Interviewer: The target is the Hypervirulence associated protein TUDOR domain-containing protein from leotiomyceta.

Target sequence: MPQYKEGQNVRYKPVGGPDSNTPESTGCIMSVLTEPGTQAGRNVDASESRPRYEIENQNTGKTTTIYEENILGTV

Starting nanobody, numbered sequentially along the chain: QVQLVESGGGLVQAGGSLRLSCAASGSISSIFQDGWYRQAPGKERELVAAIIIRSGRTYYADSVKGRFTISRDNAKNTVYLQMNSLKPEDTAVYYCAAFDSRSTEYYWGQGTQVTVSS

In silico complex, binder last:
């Protein structure tokens, strides 16, 4: 089951794992997938046990897609 | 500093409508998102609706989709929540929130009570 919902602001790492040296980003969840679909212009896999999130960066407006483990928490 | 002032709450019968307003003042140029949250007694505060200032894109909790509409008057720096077809389960304190991209912080209003009776 997804932990996060559309419209929530979250801290996240757009690349690398949650423990990587990638700087933390902040953005708004645009969509949540629990089955395979399209996010950020890409075909992605997703399931109820591994949901995937489309996020708009608050500073750049850049859209990305990540799995839940890359979301560090709500703001 | 951002100050938010809500108005428009009150008591209304089920099936009725209310319109909430939230006027923003202060250092508002970096606000990324306006939102409405609500908190009922004994429950966690939940996002009801949000609007991204730059794009106008809107988001709604499933429980209010089709009944509530968030909108913004950019000239007045005021965000609204039009609440139609109200139900007793919509009873809560409603808070306006502004999310600032520079500070990465939320600013909150004082809250306005909405009570929906039979």
């Amino acid at each position: 089951m997804p932990q996060y919902k559309e419209g929530q602001n979250v801290r996240y790492k757009p690349v690398g794992g949650p423990d990587s040296n990638t700087p933390e980003s902040t953005g708004c969840i645009m969509s949540v997938l629990t089955e395979p679909g399209t996010q950020a212009g890409r075909n992605v896999d997703a399931s109820e046990s591994r949901p995937r999130y489309e996020i708009e960066n608050q500073n750049t407006g850049k859209t990305t897609t990540i799995y839940e483990e890359n979301i560090l928490g709500t703001v | 500093q951002v100050q938010l002032v809500e108005s428009g709450g009150g008591l209304v019968q089920a099936g009725g409508s209310l319109r909430l307003s939230c006027a923003a003042s202060g250092s508002i140029s970096s606000i990324f998102q306006d939102g409405w949250y609500r908190q009922a007694p004994g429950k966690e505060r939940e996002l009801v609706a949000a609007i991204i200032i730059r794009s106008g894109r809107t988001y709604y909790a499933d429980s209010v989709k089709g009944r509530f509409t968030i909108s913004r008057d950019n000239a007045k720096n005021t965000v609204y929540l039009q609440m139609n077809s109200l139900k007793p389960e919509d009873t809560a304190v409603y808070y306006c929130a502004a999310f600032d991209s520079r500070s990465t912080e939320y600013y909150w209003g004082q809250g306005t009570q909405v009570t929906v009776s039979s």

Designer: All structures and binding effects here are computed predictions, not experimental measurements.

Interviewer: How do you rate F32Y together with F99M as a change to the nanobody's binding?

Designer: Very harmful, the prediction says. In the starting design, F32 in CDR1 rests against the target's C28 and Q58, while F99 in CDR3 covers the target's N9, T26, Q58 and V75. Adding a hydroxyl to one ring and trading the other for a flexible chain leaves no reliable model of the complex. Either swap could be responsible.

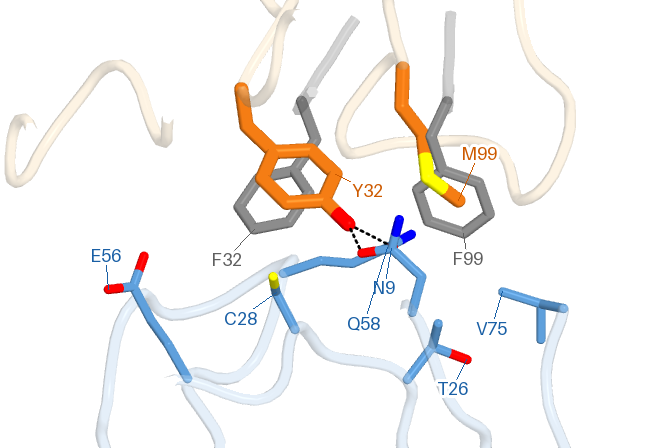
F32Y and F99M near target N9, T26, C28, Q58 and V75, with old side chains in gray, new ones in orange and target residues in blue. These views use one predicted model apiece and draw its polar contacts as dashes; the description keeps to bonds found in a majority of the models.

Interviewer: If the starting design acquires just F99Q, which way would binding move?

Designer: Sharply downward, most likely. The variant cannot be placed on the target with any certainty. Glutamine is polar and flexible, so I infer that the patch around the target's T26 and V75 prefers the broad, nonpolar face of phenylalanine.

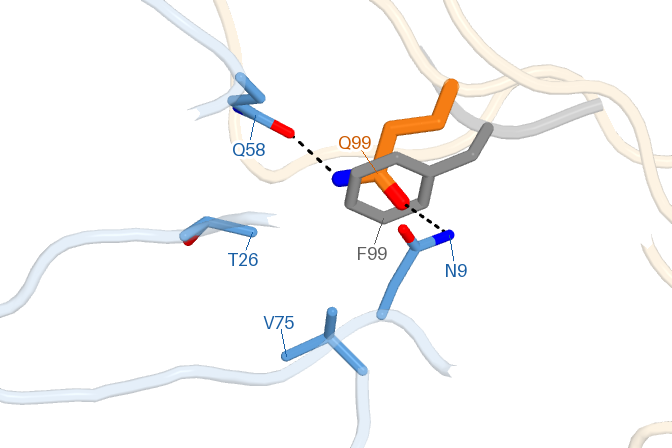
F99Q with target N9, T26, Q58 and V75.

Interviewer: Is R54L, in CDR2, favourable or unfavourable?

Designer: Unfavourable for predicted binding. The binder's R54 only grazes the target loop from Q58 to G61, and leucine keeps no lasting contact at all. It may simply be too short to reach.

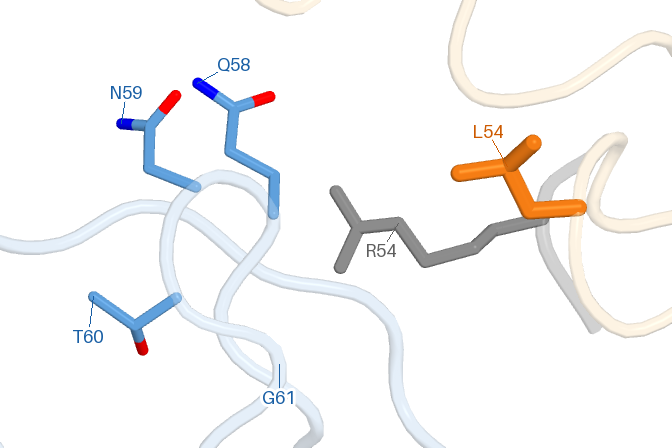
R54L beside target Q58, N59, T60 and G61.

Interviewer: Would you label the variant with D34N and T104L a gain, a loss or neutral?

Designer: A predicted loss. D34 in CDR1 has no stable contact with the target, whereas T104 in CDR3 touches the target's T26 and hydrogen bonds to its Q58. Leucine's side chain cannot make that bond, but removing the charge at D34 could also disturb the nanobody's own loops. The variant's placement is too uncertain to tell.

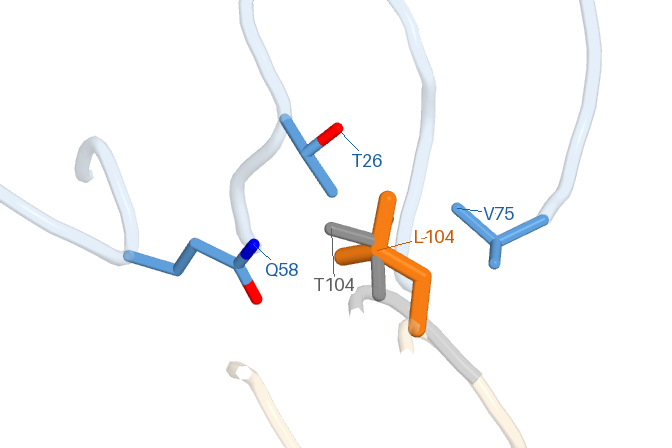
T104L with target T26, Q58 and V75.

Interviewer: How do you rate F99S with Y106N?

Designer: Very harmful, most likely. Both swaps replace a CDR3 ring with a small polar group. That gives up F99's packing surface along with Y106, which hydrogen bonds to the target's N9 and leans on its V75. No dependable binding arrangement emerges. This fits a need for aromatic bulk here, without separating the two swaps.

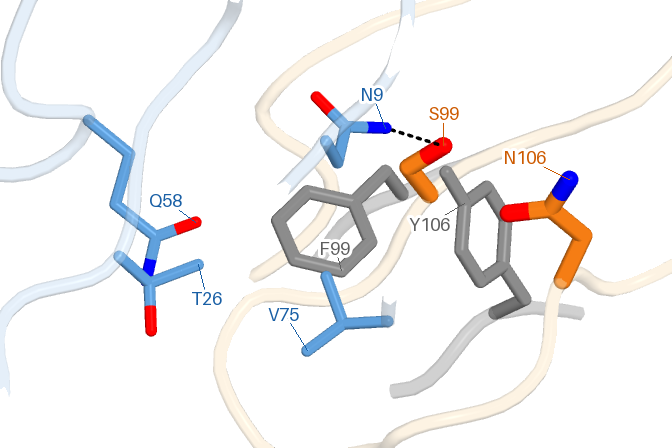
F99S and Y106N with target N9, T26, Q58 and V75.

Interviewer: Suppose the starting design acquires I52V and Y59L. Where does binding go?

Designer: Strongly upward in the prediction, and this becomes the best design so far. Both CDR2 side chains get smaller. The binder's I52 touches the target's C28, and V52 adds M30. The binder's L59 keeps the tyrosine's contacts with target E6, G7 and M30 but lets go of C28.

The effects spread. The binder's F32 gains target G27 and N57, and its R54 hydrogen bonds to the backbone of target N59. In CDR3, F99 loses target Q58, and T104 loses both T26 and Q58. Less bulk may let CDR1 and CDR2 settle closer to the target's strands, though the credit belongs to the pair.

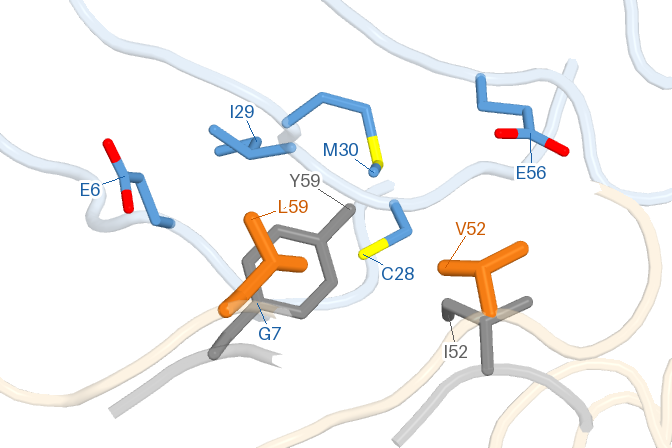
I52V and Y59L with target E6, G7, C28, I29, M30 and E56.

Interviewer: With those two swaps carried forward, is F32Y alone favourable or unfavourable?

Designer: Unfavourable, by prediction. The tyrosine still meets the target's C28 and Q58, but no longer G27 or N57. The binder's V52 also comes off target C28 and M30, and its R54 loses a hydrogen bond to the backbone of target T60. The ring seems to sit too snugly to accept a hydroxyl.

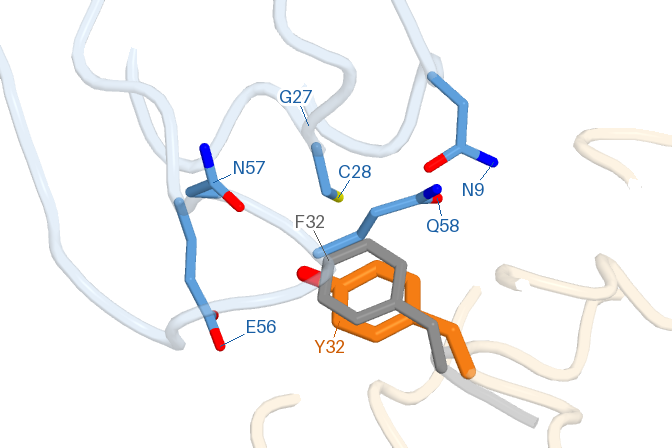
F32Y with target G27, C28, N57 and Q58.

Interviewer: Gain, loss or neutral for V52K with L59S?

Designer: A large predicted loss, with no trustworthy placement on the target. The binder's V52 and L59 both pack against the target's M30, with V52 also on C28 and L59 on E6 and G7. A long charged lysine and a small polar serine are probably poor partners for that largely nonpolar surface, though their separate costs are unknown.

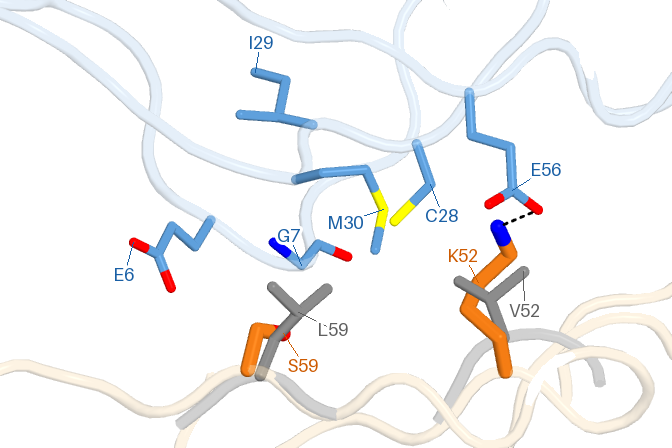
V52K and L59S with target E6, G7, C28, M30 and E56.

Interviewer: How do you rate R54Y together with S55N?

Designer: Very harmful, according to the prediction. The binder's R54 hydrogen bonds to the backbone of target N59 and T60 and touches G61. Tyrosine lies along the whole Q58 to G61 loop, bonding to the backbone of Q58 and N59, and asparagine keeps the serine's hydrogen bond to target E56. The binder's L47 and L59 do lose target G7, but its F32 gains E56 and its T104 gains V75. These contacts don't explain so large a drop.

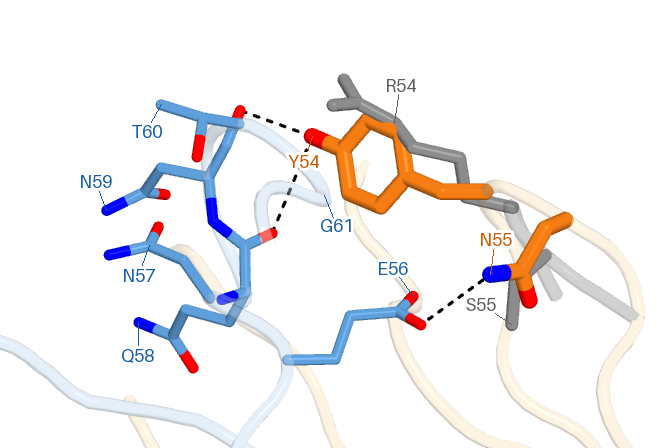
R54Y and S55N along the target stretch from E56 to G61.

Interviewer: If the best design so far acquires R54F, which way would binding move?

Designer: Upward, most likely, and this variant becomes the best design so far. The arginine's hydrogen bonds go, but the ring lies across the target's Q58, N59, T60 and G61. The backbones of the binder's F54 and S55 now hydrogen bond to target E56, and its F32 and V52 pack against that glutamate too. The binder's L59 loses target G7.

My inference is that a flat ring covers the loop in a way leucine cannot, helping seat CDR2 around the target's E56. It also suggests that aromatic character alone is not the trouble in the R54Y and S55N variant.

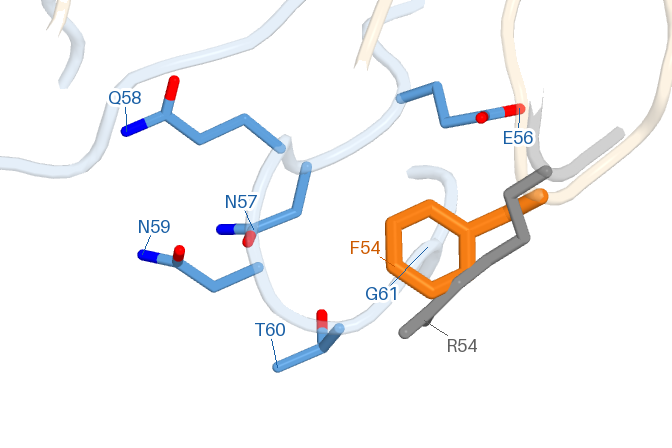
R54F along the target stretch from E56 to G61.

Interviewer: With F54 now in place, is the return swap V52I favourable or unfavourable?

Designer: Strongly unfavourable, as modelled. Isoleucine touches the same target residues as valine: C28, M30 and E56. Yet the binder's F32 loses its packing on target E56, and F54 loses its backbone bond to it. The extra methylene probably acts as a wedge, holding its neighbours away.

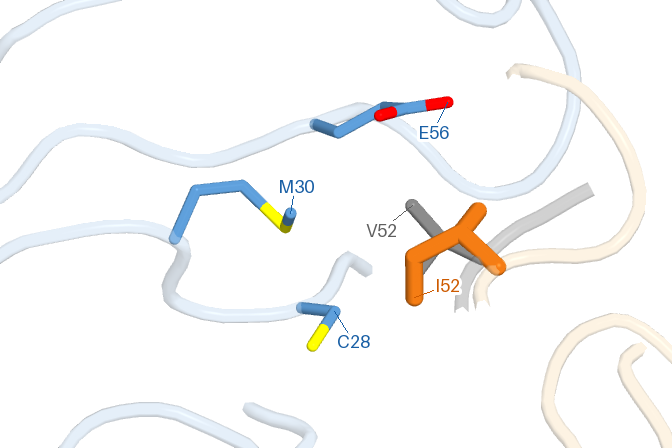
V52I with target C28, M30 and E56.

Interviewer: How would you label D100L, in CDR3?

Designer: Neutral, by prediction, so D100 stays. The aspartate only brushes the target's Q58, while the leucine variant hydrogen bonds to it through the backbone. The binder's S101 trades packing on target Q58 for a bond to its backbone, R102's backbone bonds to target N59, and the binder's L59 regains target G7. These new contacts bring no clear benefit, and the side chain at position 100 appears to matter little.

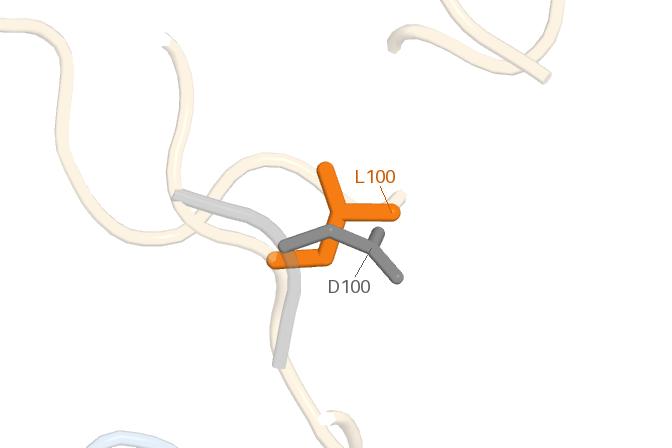
D100L, with no target residue close enough to be drawn.

Interviewer: How do you rate S55A?

Designer: Very harmful, most likely. The binder's S55 hydrogen bonds to the target's E56 through both its side chain and its backbone. Alanine hardly reaches that residue, and the binder's V52 loses it as well. A hydroxyl is a good donor for a carboxylate, and this one seems to hold the CDR2 turn in position.

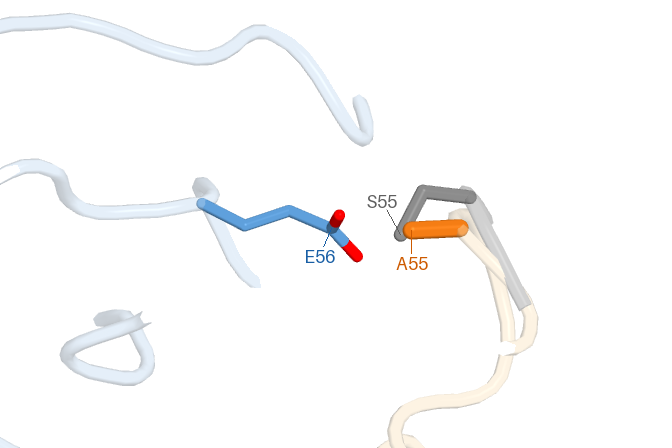
S55A with target E56.

Interviewer: Suppose the best design so far takes on F54L and L59Y. Where does binding go?

Designer: Far downward, the prediction says. Leucine at binder position 54 gives up the backbone bond to target E56 and keeps only a faint touch on Q58. Tyrosine at binder position 59 adds target G7 and C28 to E6 and M30, but the binder's F32 loses target G27, E56 and N57. Both the missing ring and the added bulk could contribute.

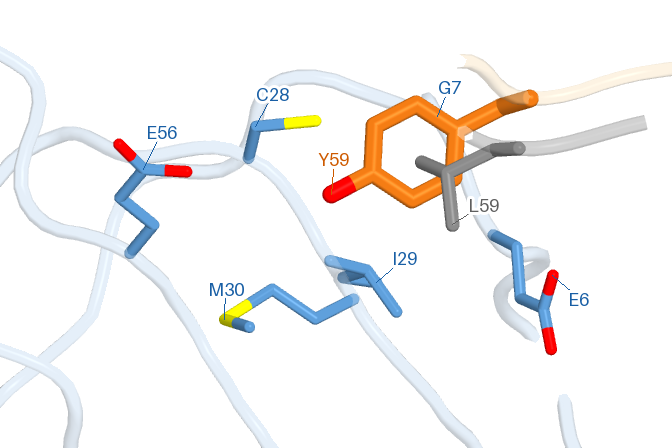
L59Y with target E6, G7, C28 and M30.

Interviewer: Is F32S with Y106V favourable or unfavourable?

Designer: Unfavourable in the model. Serine hydrogen bonds to and touches the target's Q58, but abandons G27, C28, E56 and N57. Valine loses Y106's bond to target N9 and makes no lasting contact. The binder's Q33 picks up target C28 and Q58, and its F99 regains Q58, while L47 loses target G7 and F54 its backbone bond to E56. The new contacts apparently cannot make up for removing both rings.

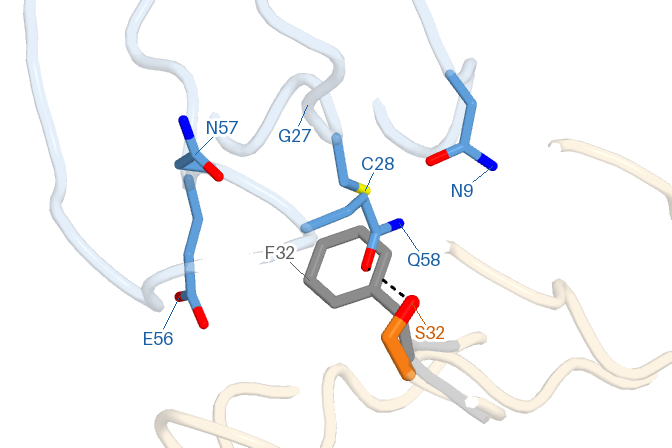
F32S with target G27, C28, E56, N57 and Q58.

Interviewer: Gain, loss or neutral for F54W?

Designer: Neutral, as predicted, so F54 is kept. Tryptophan preserves the backbone bond to the target's E56 and the packing from Q58 to G61. It adds packing on E56 and a hydrogen bond to the backbone of Q58. There seems to be room for a larger ring, but no clear reward for it.

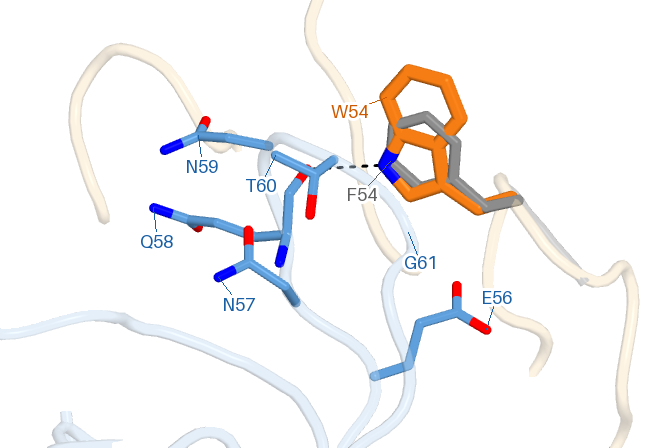
F54W along the target stretch from E56 to G61.

Interviewer: How do you rate F32L?

Designer: Very harmful, most likely. Leucine keeps only the target's Q58, losing G27, C28, E56 and N57. The binder's Q33 loses its bond to the backbone of target G7, and both F54 and S55 lose their backbone bonds to target E56. Being hydrophobic is apparently not enough here, and the phenyl ring's shape may support both CDR1 and CDR2.

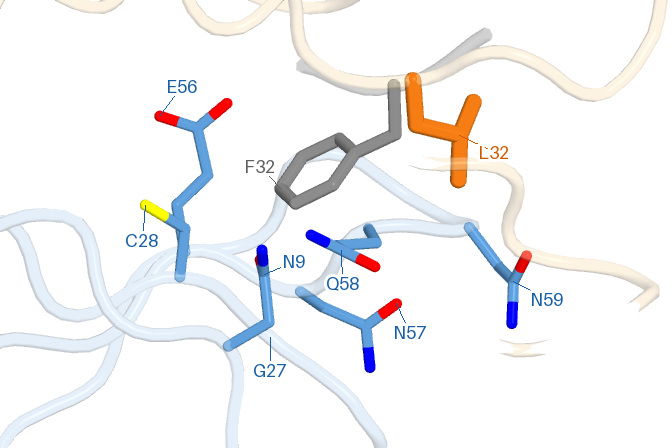
F32L with target G27, C28, E56, N57 and Q58.

Interviewer: If the best design so far acquires R57Y, which way would binding move?

Designer: Steeply downward, by prediction. The binder's R57, in CDR2, lies against the target's M30 and forms a salt bridge with its E54. With tyrosine, the complex cannot be modelled reliably. A ring might pack on methionine, but it has no positive charge to offer the glutamate, which is the likely cost.

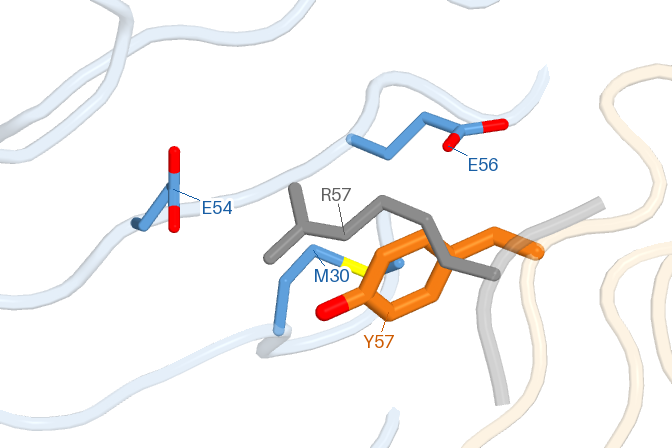
R57Y with target M30, E54 and E56.

Interviewer: Which design comes out best overall?

Designer: The one carrying I52V, R54F and Y59L. Its predicted binding is far better than that of the starting design, and its interface is modelled with confidence.

Final sequence: QVQLVESGGGLVQAGGSLRLSCAASGSISSIFQDGWYRQAPGKERELVAAIVIFSGRTLYADSVKGRFTISRDNAKNTVYLQMNSLKPEDTAVYYCAAFDSRSTEYYWGQGTQVTVSS

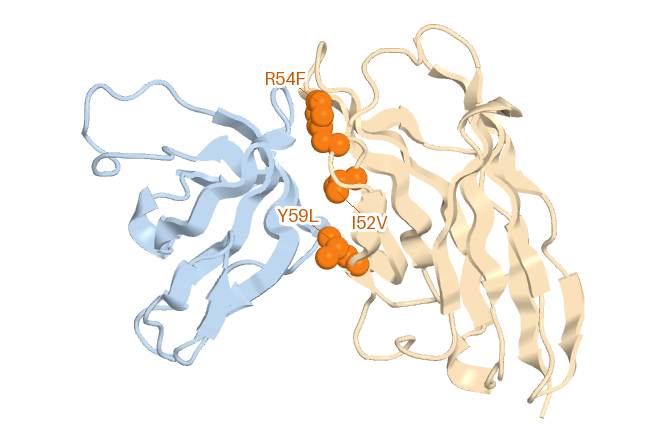
The whole final complex, with the target in pale blue, the binder in pale orange and the side chains that differ from the start as orange spheres.

Interviewer: What does this target want from a binder?

Designer: The predictions favour a close fit around the target's C28, M30 and E56. On the binder, that means phenylalanine at 32, a compact valine at 52, and leucine at 59, although leucine's advantage is seen only alongside other swaps. Position 54 suits phenylalanine or tryptophan lying along the target's Q58 to G61 loop. The binder's S55 supplies a hydroxyl for target E56, and its R57 a positive charge for target E54.

On the other side of the interface, the predictions favour keeping the binder's F99 over target N9, T26 and V75. The binder's Q33 and Y106 hydrogen bond to target N9, though neither is tested alone.

They argue against extra bulk at binder position 52, a hydroxyl or a non-aromatic side chain at 32, leucine at 54, polar replacements at 99, and removing the polar partners of the target's E54 and E56. Added contacts alone are a poor guide, because the costly swaps often loosen their neighbours' hold on the target.